# Redesigning a minibinder against glutamyl-tRNA amidotransferase

The target, from bacterial glutamyl-tRNA amidotransferase: MPSEIYVKIQNDLKRALKSGDSFVSGALRYIVSEIKNAEIELRVTKEELSDDKVLRVLSKQAKQREDSIAEFRRGNRADLVEKEEKELAIIKSYMPKGLSEVEIKALVQEAVSETGASAPADMGKVMKVLMPKVAGKADGKMVADKVKELLSS

The starting binder: RRLSRAERDRLRRIERERRRLLQDPEFRARFKAAFGEDLSEEEVDRYLRFALEMLEALVGTYPNASHYEDFLRDAAEASRR

Folding the sequences together gives this model.
Amino acid sequence: MPSEIYVKIQNDLKRALKSGDSFVSGALRYIVSEIKNAEIELRVTKEELSDDKVLRVLSKQAKQREDSIAEFRRGNRADLVEKEEKELAIIKSYMPKGLSEVEIKALVQEAVSETGASAPADMGKVMKVLMPKVAGKADGKMVADKVKELLSS
Amino acid sequence: RRLSRAERDRLRRIERERRRLLQDPEFRARFKAAFGEDLSEEEVDRYLRFALEMLEALVGTYPNASHYEDFLRDAAEASRR
Repeated sequence: MPSEIYVKIQNDLKRALKSGDSFVSGALRYIVSEIKNAEIELRVTKEELSDDKVLRVLSKQAKQREDSIAEFRRGNRADLVEKEEKELAIIKSYMPKGLSEVEIKALVQEAVSETGASAPADMGKVMKVLMPKVAGKADGKMVADKVKELLSS
Repeated sequence: RRLSRAERDRLRRIERERRRLLQDPEFRARFKAAFGEDLSEEEVDRYLRFALEMLEALVGTYPNASHYEDFLRDAAEASRR
């Protein structure tokens, strides 16, 4: 089965081309090119282009845009920052939404309460409850910091 | 470049440990027993990467075999409830 994310990107590119939205079609065309490059590498290892593989490409693309934004800000190029931010927003629209810090804190508090965890040695119990709720949606270090706060005070 | 050299080295070590642990069939079986027998290989990979990031942050150094054993034991005990 082809990646559902990749199919959506391809359909959105087709729509942007028909509507004449040159900025969106340009951004999507570049994303498609990078996904095709990744697909070529997968063919060598006989792997399929899955949603997870497409998300890895998108994550790399988002990171590159974030790095460029920082560089252009240092160079006082607000025009280029704005362009990169718009492209970043397009990339992120195809990625799962991450959990906010408030949502993470609530989930951690709930998990600690549910498990009765009181010390770092109870981490496995906390992780059992937390893992399906936060893996892929939150930074592991951020979650660990919140758990540490509750368990070590 | 936003990541320091130390942070890049940390991430590379996490990735190496993830690959090593995923290649160990006994570890994979214990991981699924603790977190769900029906987990796909992609879900195991995602969960393990997250767990390694958490453990390293909590321990403040490289997790050793004892840290992984305690982690798996606690998760397995929670499953019996």

All structures and changes in binding described here are predictions, not measurements.

1. What is the expected effect of the binder replacements R2P and S79D on the starting design? They are expected to enhance binding. The starting design has no reliable placement on the target, whereas this candidate docks with D79, in its fourth helix, forming a salt bridge to target K128. P2 sits in a loop and makes no lasting contact. The new charge pair is the likelier explanation, although the proline may also contribute. This candidate becomes the reference, the best design so far, on which further replacements are made.

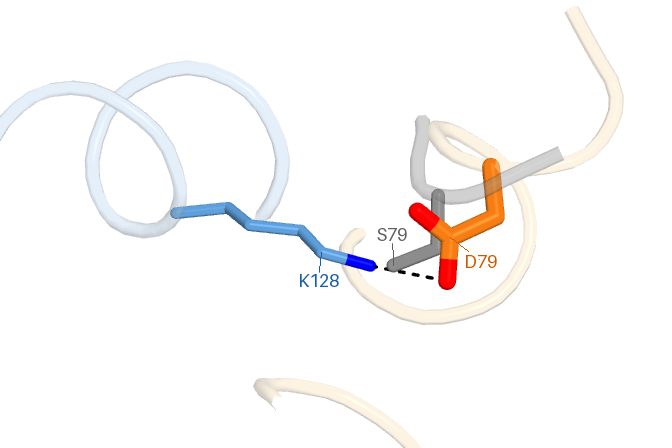
S79D beside target K128, with the old side chain in gray, the new one in orange and the target residue in blue. Dashes in these pictures mark polar contacts in a single prediction; the description keeps to bonds found in a majority of the models.

2. Do R46H, R49L and A57I strengthen the binder's hold on the target? No, predicted binding gets weaker. All three lie in helix 3. In the reference, R46 rests against target A135, R49 has no regular partner, and A57 touches target K141 while its backbone hydrogen-bonds to target K148. The candidate cannot be placed reliably. A branched isoleucine may crowd the space that alanine occupies, but any of the three could be responsible. The reference stays.

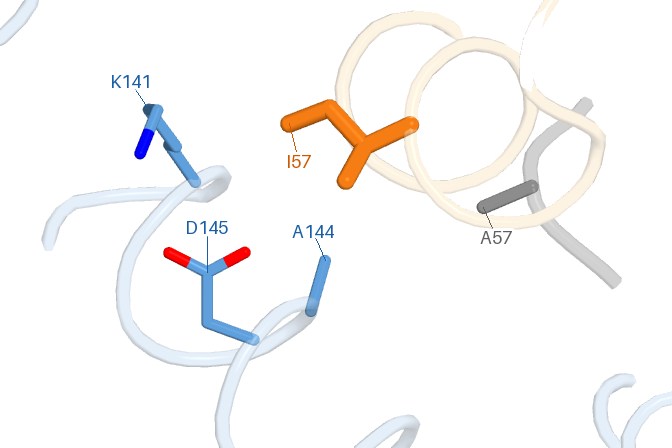
A57I with target K141, A144 and D145.

3. Is the I14R and A76R candidate a gain, a loss or neutral for binding? Neutral, by prediction. In helix 1, I14 has no lasting contact, while R14 forms a salt bridge with target D67. Binder E56 also gains one with target K63, and position 76 has no steady partner before or after. Exposed charge pairs may barely repay the cost of shedding water, which could explain the lack of benefit. Neither replacement is kept.

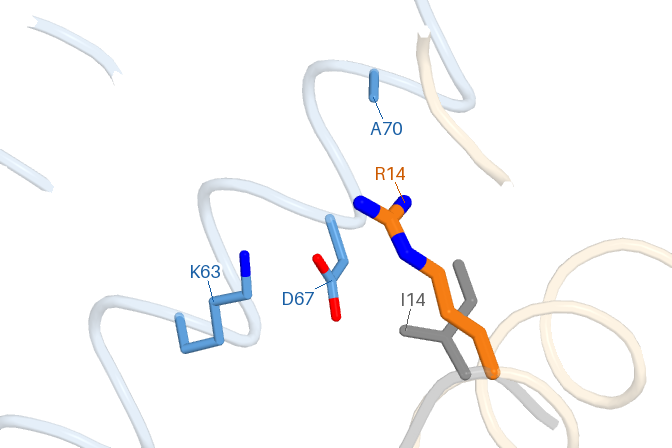
I14R with target K63, D67 and A70.

4. Is it true that D74Q and A78Q, both in helix 4, change binding very little? True, in the model. D74 hydrogen-bonds to the backbone of target M123, G124 and K125, but lies near the like charge of target D122. Q74 removes that repulsion and bonds to the backbone of target A121, M123 and G124. Q78 extends alanine's contact with target K125 to T115 and K128, while binder F35 loses touch with target M127. The gains and losses may cancel, and the reference is unchanged.

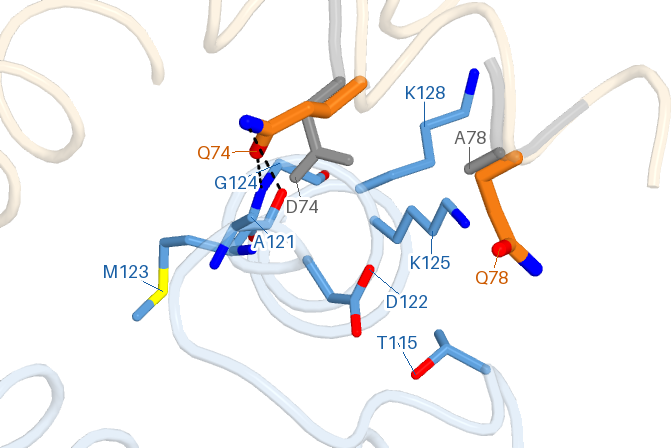
D74Q and A78Q with target T115, A121 through K125, and K128.

5. Suppose you are considering an order for L55Y, D74N and D79S: does this candidate bind better or worse than the reference? Far worse, according to the prediction. No dependable complex emerges. Serine at 79 cannot form the salt bridge with target K128, asparagine changes the group that bonds to the target backbone around G124, and tyrosine enlarges a helix 3 residue that had no lasting target contact. The missing salt bridge is a plausible cause, but it is not tested alone. All three are dropped.

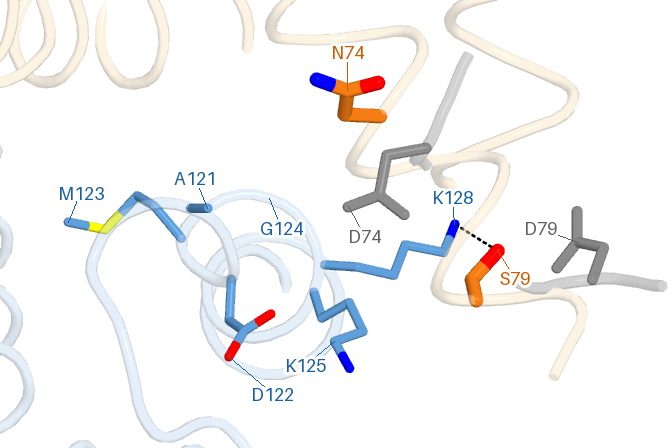
D74N and D79S with target A121 through K125, and K128.

6. Should the combination L55Y, D74F and A78Q be avoided? Yes, predicted binding drops sharply. The binder again has no settled position, although D79 is retained. The phenylalanine side chain cannot make the hydrogen bonds that D74 makes to the target backbone. L55Y, shared with the previous candidate, may also disturb the binder's own packing. A78Q is less suspect, since it is tolerated in candidate 4. The reference stands.

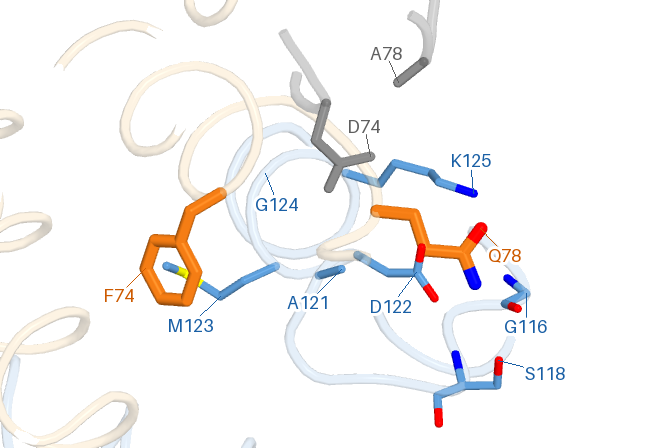
D74F and A78Q with target G116, S118 and A121 through K125.

7. In short, what should D74T and A78Y do to binding? They are expected to have about no effect. Of aspartate's hydrogen bonds to the target backbone, T74 keeps only that to G124. Y78 reaches much farther than alanine, lying against target T115, K125, K128 and V129 and hydrogen-bonding to E114, and the binder shifts on the target. Added contact at 78 may offset what is lost at 74. Neither replacement is carried forward.

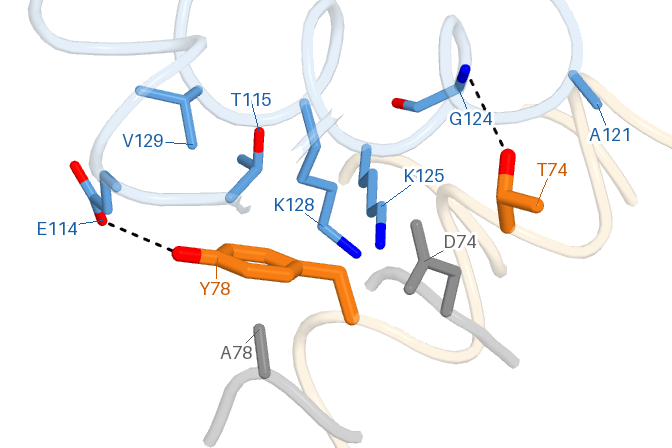
D74T and A78Y with target E114, T115, A121, G124, K125, K128 and V129.

8. Do L55F and A57R tighten the binder's grip? No, modelled binding weakens. The candidate finds no convincing way to dock. Arginine puts a long, positive side chain where alanine sat beside target K141 and K148, so crowding and repulsion are both plausible. Yet every candidate with an aromatic ring at binder position 55 has also lost ground, and the two causes cannot be separated. Both replacements are set aside.

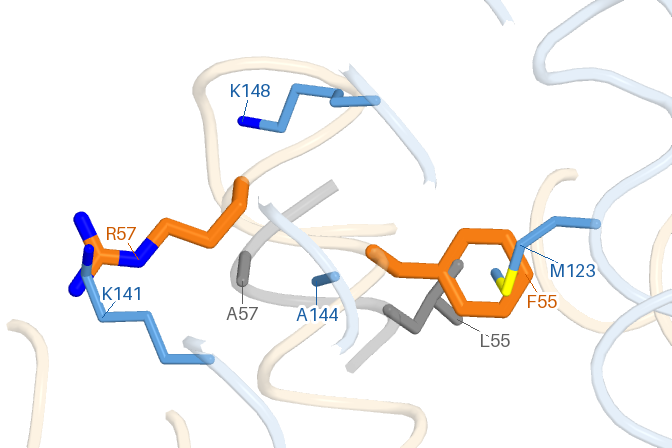
A57R and L55F with target M123, K141, A144 and K148.

9. Would you call R46S with A75L a gain, a loss or neutral? A predicted loss. In the reference, R46 leans on target A135, and A75 in helix 4 sits against target G124. Serine may be too short to maintain the first contact, and leucine too large for the close approach that a glycine allows. The candidate yields no trustworthy complex in which to check either idea, and it is discarded.

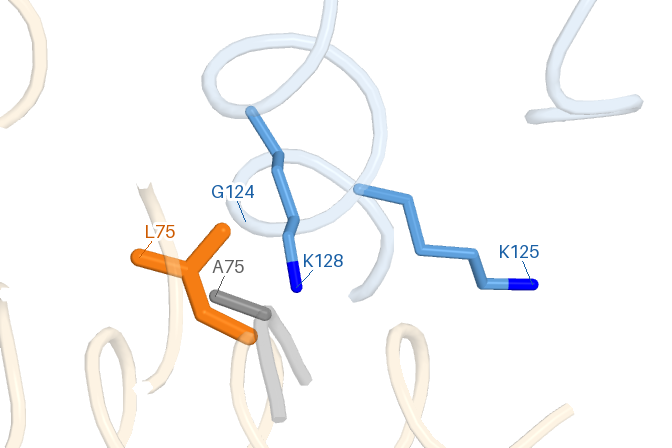
A75L with target G124, K125 and K128.

10. True or false: do M54F and A57V leave binding much as it is in the reference? True, as computed. In helix 3, M54 contacts target M127, G140, V143 and A144. F54 gives up G140 and adds M123 and V147 of the same largely hydrophobic patch. V57 keeps target K141 and adds A144, but loses the backbone hydrogen bond to K148, while binder F50 comes against target D139. The patch appears to accept a ring, though the pair brings no net benefit and is not kept.

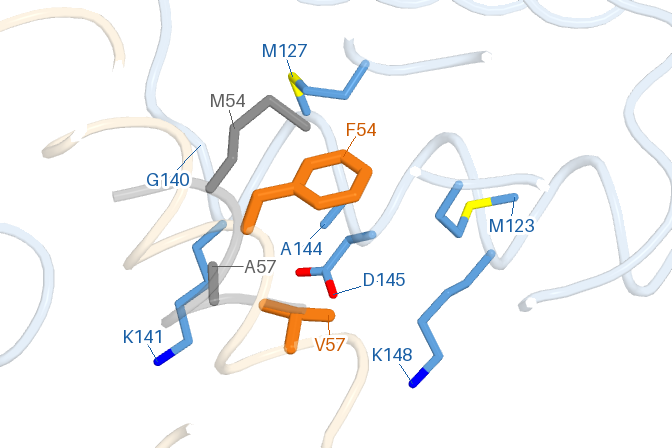
M54F and A57V with target M123, M127, G140, K141, A144, D145 and K148.

11. If you ordered the L58M, D74Y and A75S candidate, should you expect better or worse binding than the reference? Worse; predicted binding drops. In the reference, L58 lies against target M123, A144 and K148, while D74 and A75 meet the target around G124. The candidate has no reliable placement. As with phenylalanine, a ring at 74 probably suits this stretch of backbone poorly, although the flexible methionine or polar serine could share the blame. The reference holds.

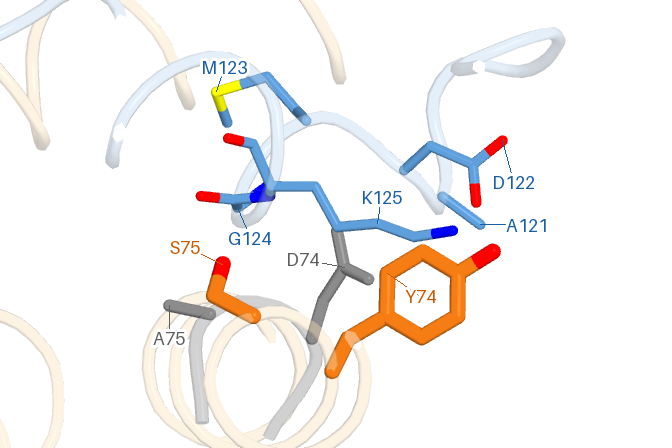
D74Y and A75S with target A121 through K125.

12. Should R46L, M54V and A78L be avoided? No, together they boost predicted binding greatly. L46 keeps the contact with target A135 without arginine's charge. V54 retains target M127 and G140, trading V143 and A144 for M123. L78 reaches beyond target K125 to T115 and K128, plausibly using the nonpolar stems of the lysines. Binder D74 and E77 both gain salt bridges to target K125, although L58 loses target A144 and D74 loses its bond to the target M123 backbone. Better nonpolar fit and charge pairing may explain the gain, but no single replacement can be credited. All three enter the new reference.

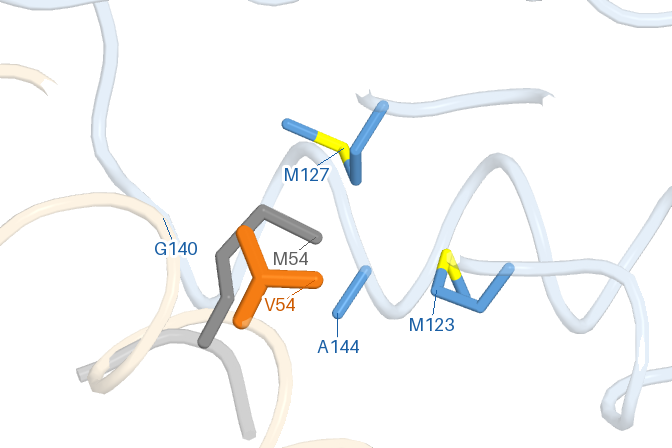
M54V with target M123, M127, G140 and A144.

13. What effect would you expect from R13E, L52F and L72M? They are expected to enhance binding. These positions, in helices 1, 3 and 4 respectively, make no lasting target contact before or after, so the contacts do not explain the result. A change in the binder's internal packing or overall charge is possible. This candidate becomes the reference.

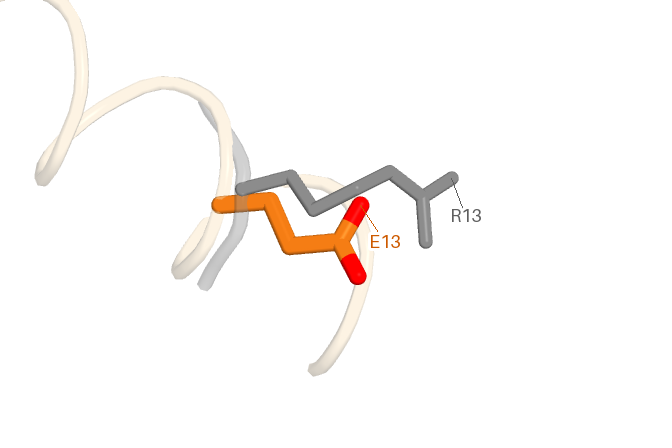
R13E, with no target residue near enough to be drawn.

14. Do the loop replacements E37D and R81Q strengthen the hold on the target? Yes, they strengthen predicted binding. Position 37 has no regular partner either way, while Q81 brushes target T115 and K125, where arginine had no lasting contact. Elsewhere, binder V54 gains target A144 and binder F71 gains target M131. Binder F50 loses target M127 and D139, and the A75 backbone loses a hydrogen bond to target K128. Removing a positive charge near the target's lysines may help, but these mixed changes give no clear explanation. Both replacements join the reference.

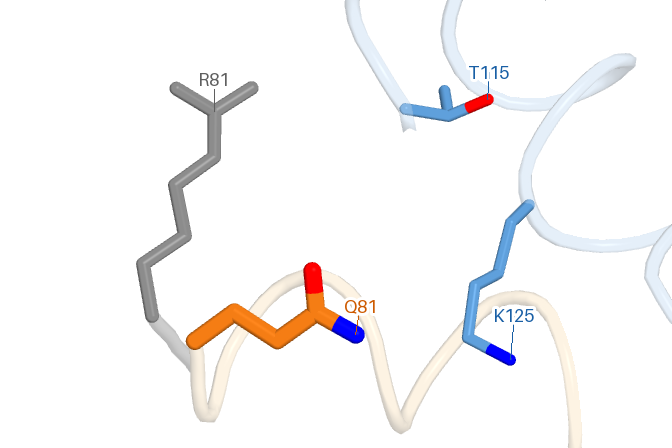
R81Q with target T115 and K125.

15. How would you label E42D with E69D: gain, loss or neutral? Neutral, in the model. E42 in helix 3 only grazes target R56, and the shorter aspartate loses that touch. Position 69 in helix 4 has no steady partner in either form. Both replacements preserve charge outside the main contacts, which probably explains their small effect. Neither is retained.

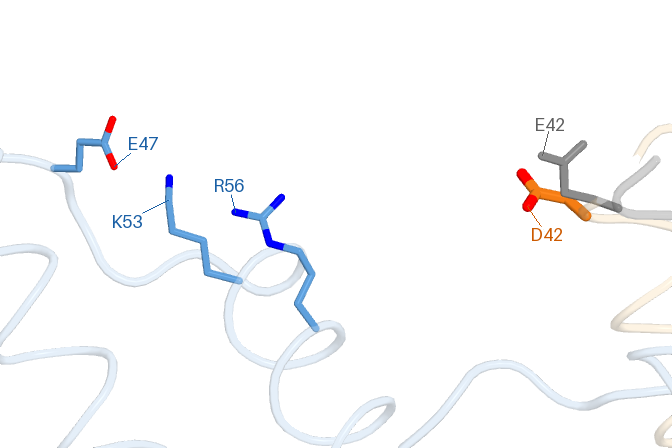
E42D with target E47, K53 and R56.

16. Is it true or false that A6R, E42D and A76R change binding very little? True, by prediction. Position 6 in helix 1 does not engage the target before or after. The faint contacts of E42 with target R56 and of A76 with target K128 disappear, and neither arginine finds a lasting partner. Those contacts seem to contribute little, and the reference remains.

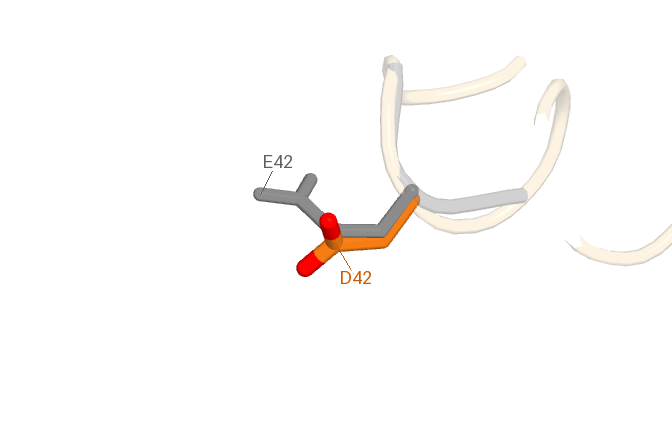
E42D, with no target residue within drawing range.

17. Before ordering D9E with E42D, would you expect it to bind better or worse than the reference? Neither; predicted binding is about the same. Position 9 in helix 1 makes no lasting contact with either acid, D42 again loses the light touch on target R56, and binder L46 gains target G136. These changes appear too minor to matter, and the replacements are not adopted.

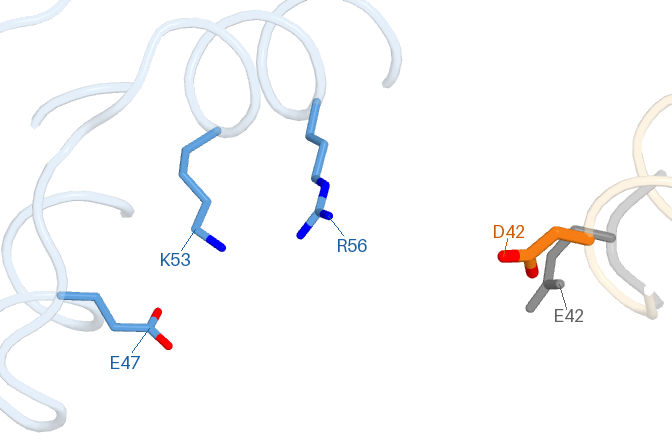
E42D shown with target residues E47, K53 and R56.

The best design overall is candidate 14, which is predicted to bind far better than the start and has a confidently modelled interface. It carries R2P, R13E, E37D, R46L, L52F, M54V, L72M, A78L, S79D and R81Q.

Its sequence: RPLSRAERDRLREIERERRRLLQDPEFRARFKAAFGDDLSEEEVDLYLRFAFEVLEALVGTYPNASHYEDFMRDAAELDRQ

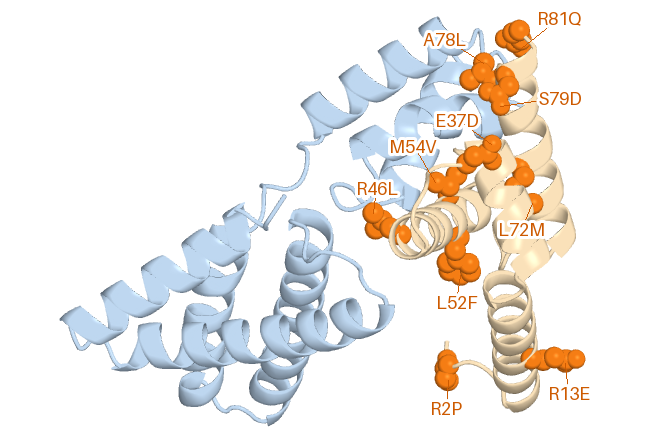
The final complex, with the target in pale blue, the binder in pale orange and side chains that differ from the start as orange spheres.

The predictions favor a binder that covers the target's nonpolar patch of M123, M127, M131, V134, A135, V143 and A144 with hydrophobic side chains. Helix 3 supplies L46, Y47, F50, V54 and L58, flanked by the aromatic F35 from helix 2 and F71 from helix 4. At the edges, binder E53 hydrogen-bonds to the backbone of target G140, and the backbones of binder A34 and A57 bond to target K128 and K148 respectively.

Along helix 4, they favor acids facing the target's lysines: D74 and E77 for K125, and D79 for K128, with leucine at 78 lying against both lysines. Position 74 appears to need a polar side chain that can bond to the target backbone near G124. Aspartate serves in the best design, and glutamine and threonine are each tolerated alongside a larger residue at 78. Alanine suits the close approaches at 57 and 75, with valine tolerated at 57 alongside M54F.

The predictions disfavor candidates with aromatic rings at 55 or 74, isoleucine or arginine at 57, leucine or serine at 75, histidine or serine at 46, or loss of the acids at 74 and 79 together. Each warning comes from combined replacements, so none is established alone. Extra peripheral arginines and swaps between acids at 9, 42 and 69 bring no predicted benefit.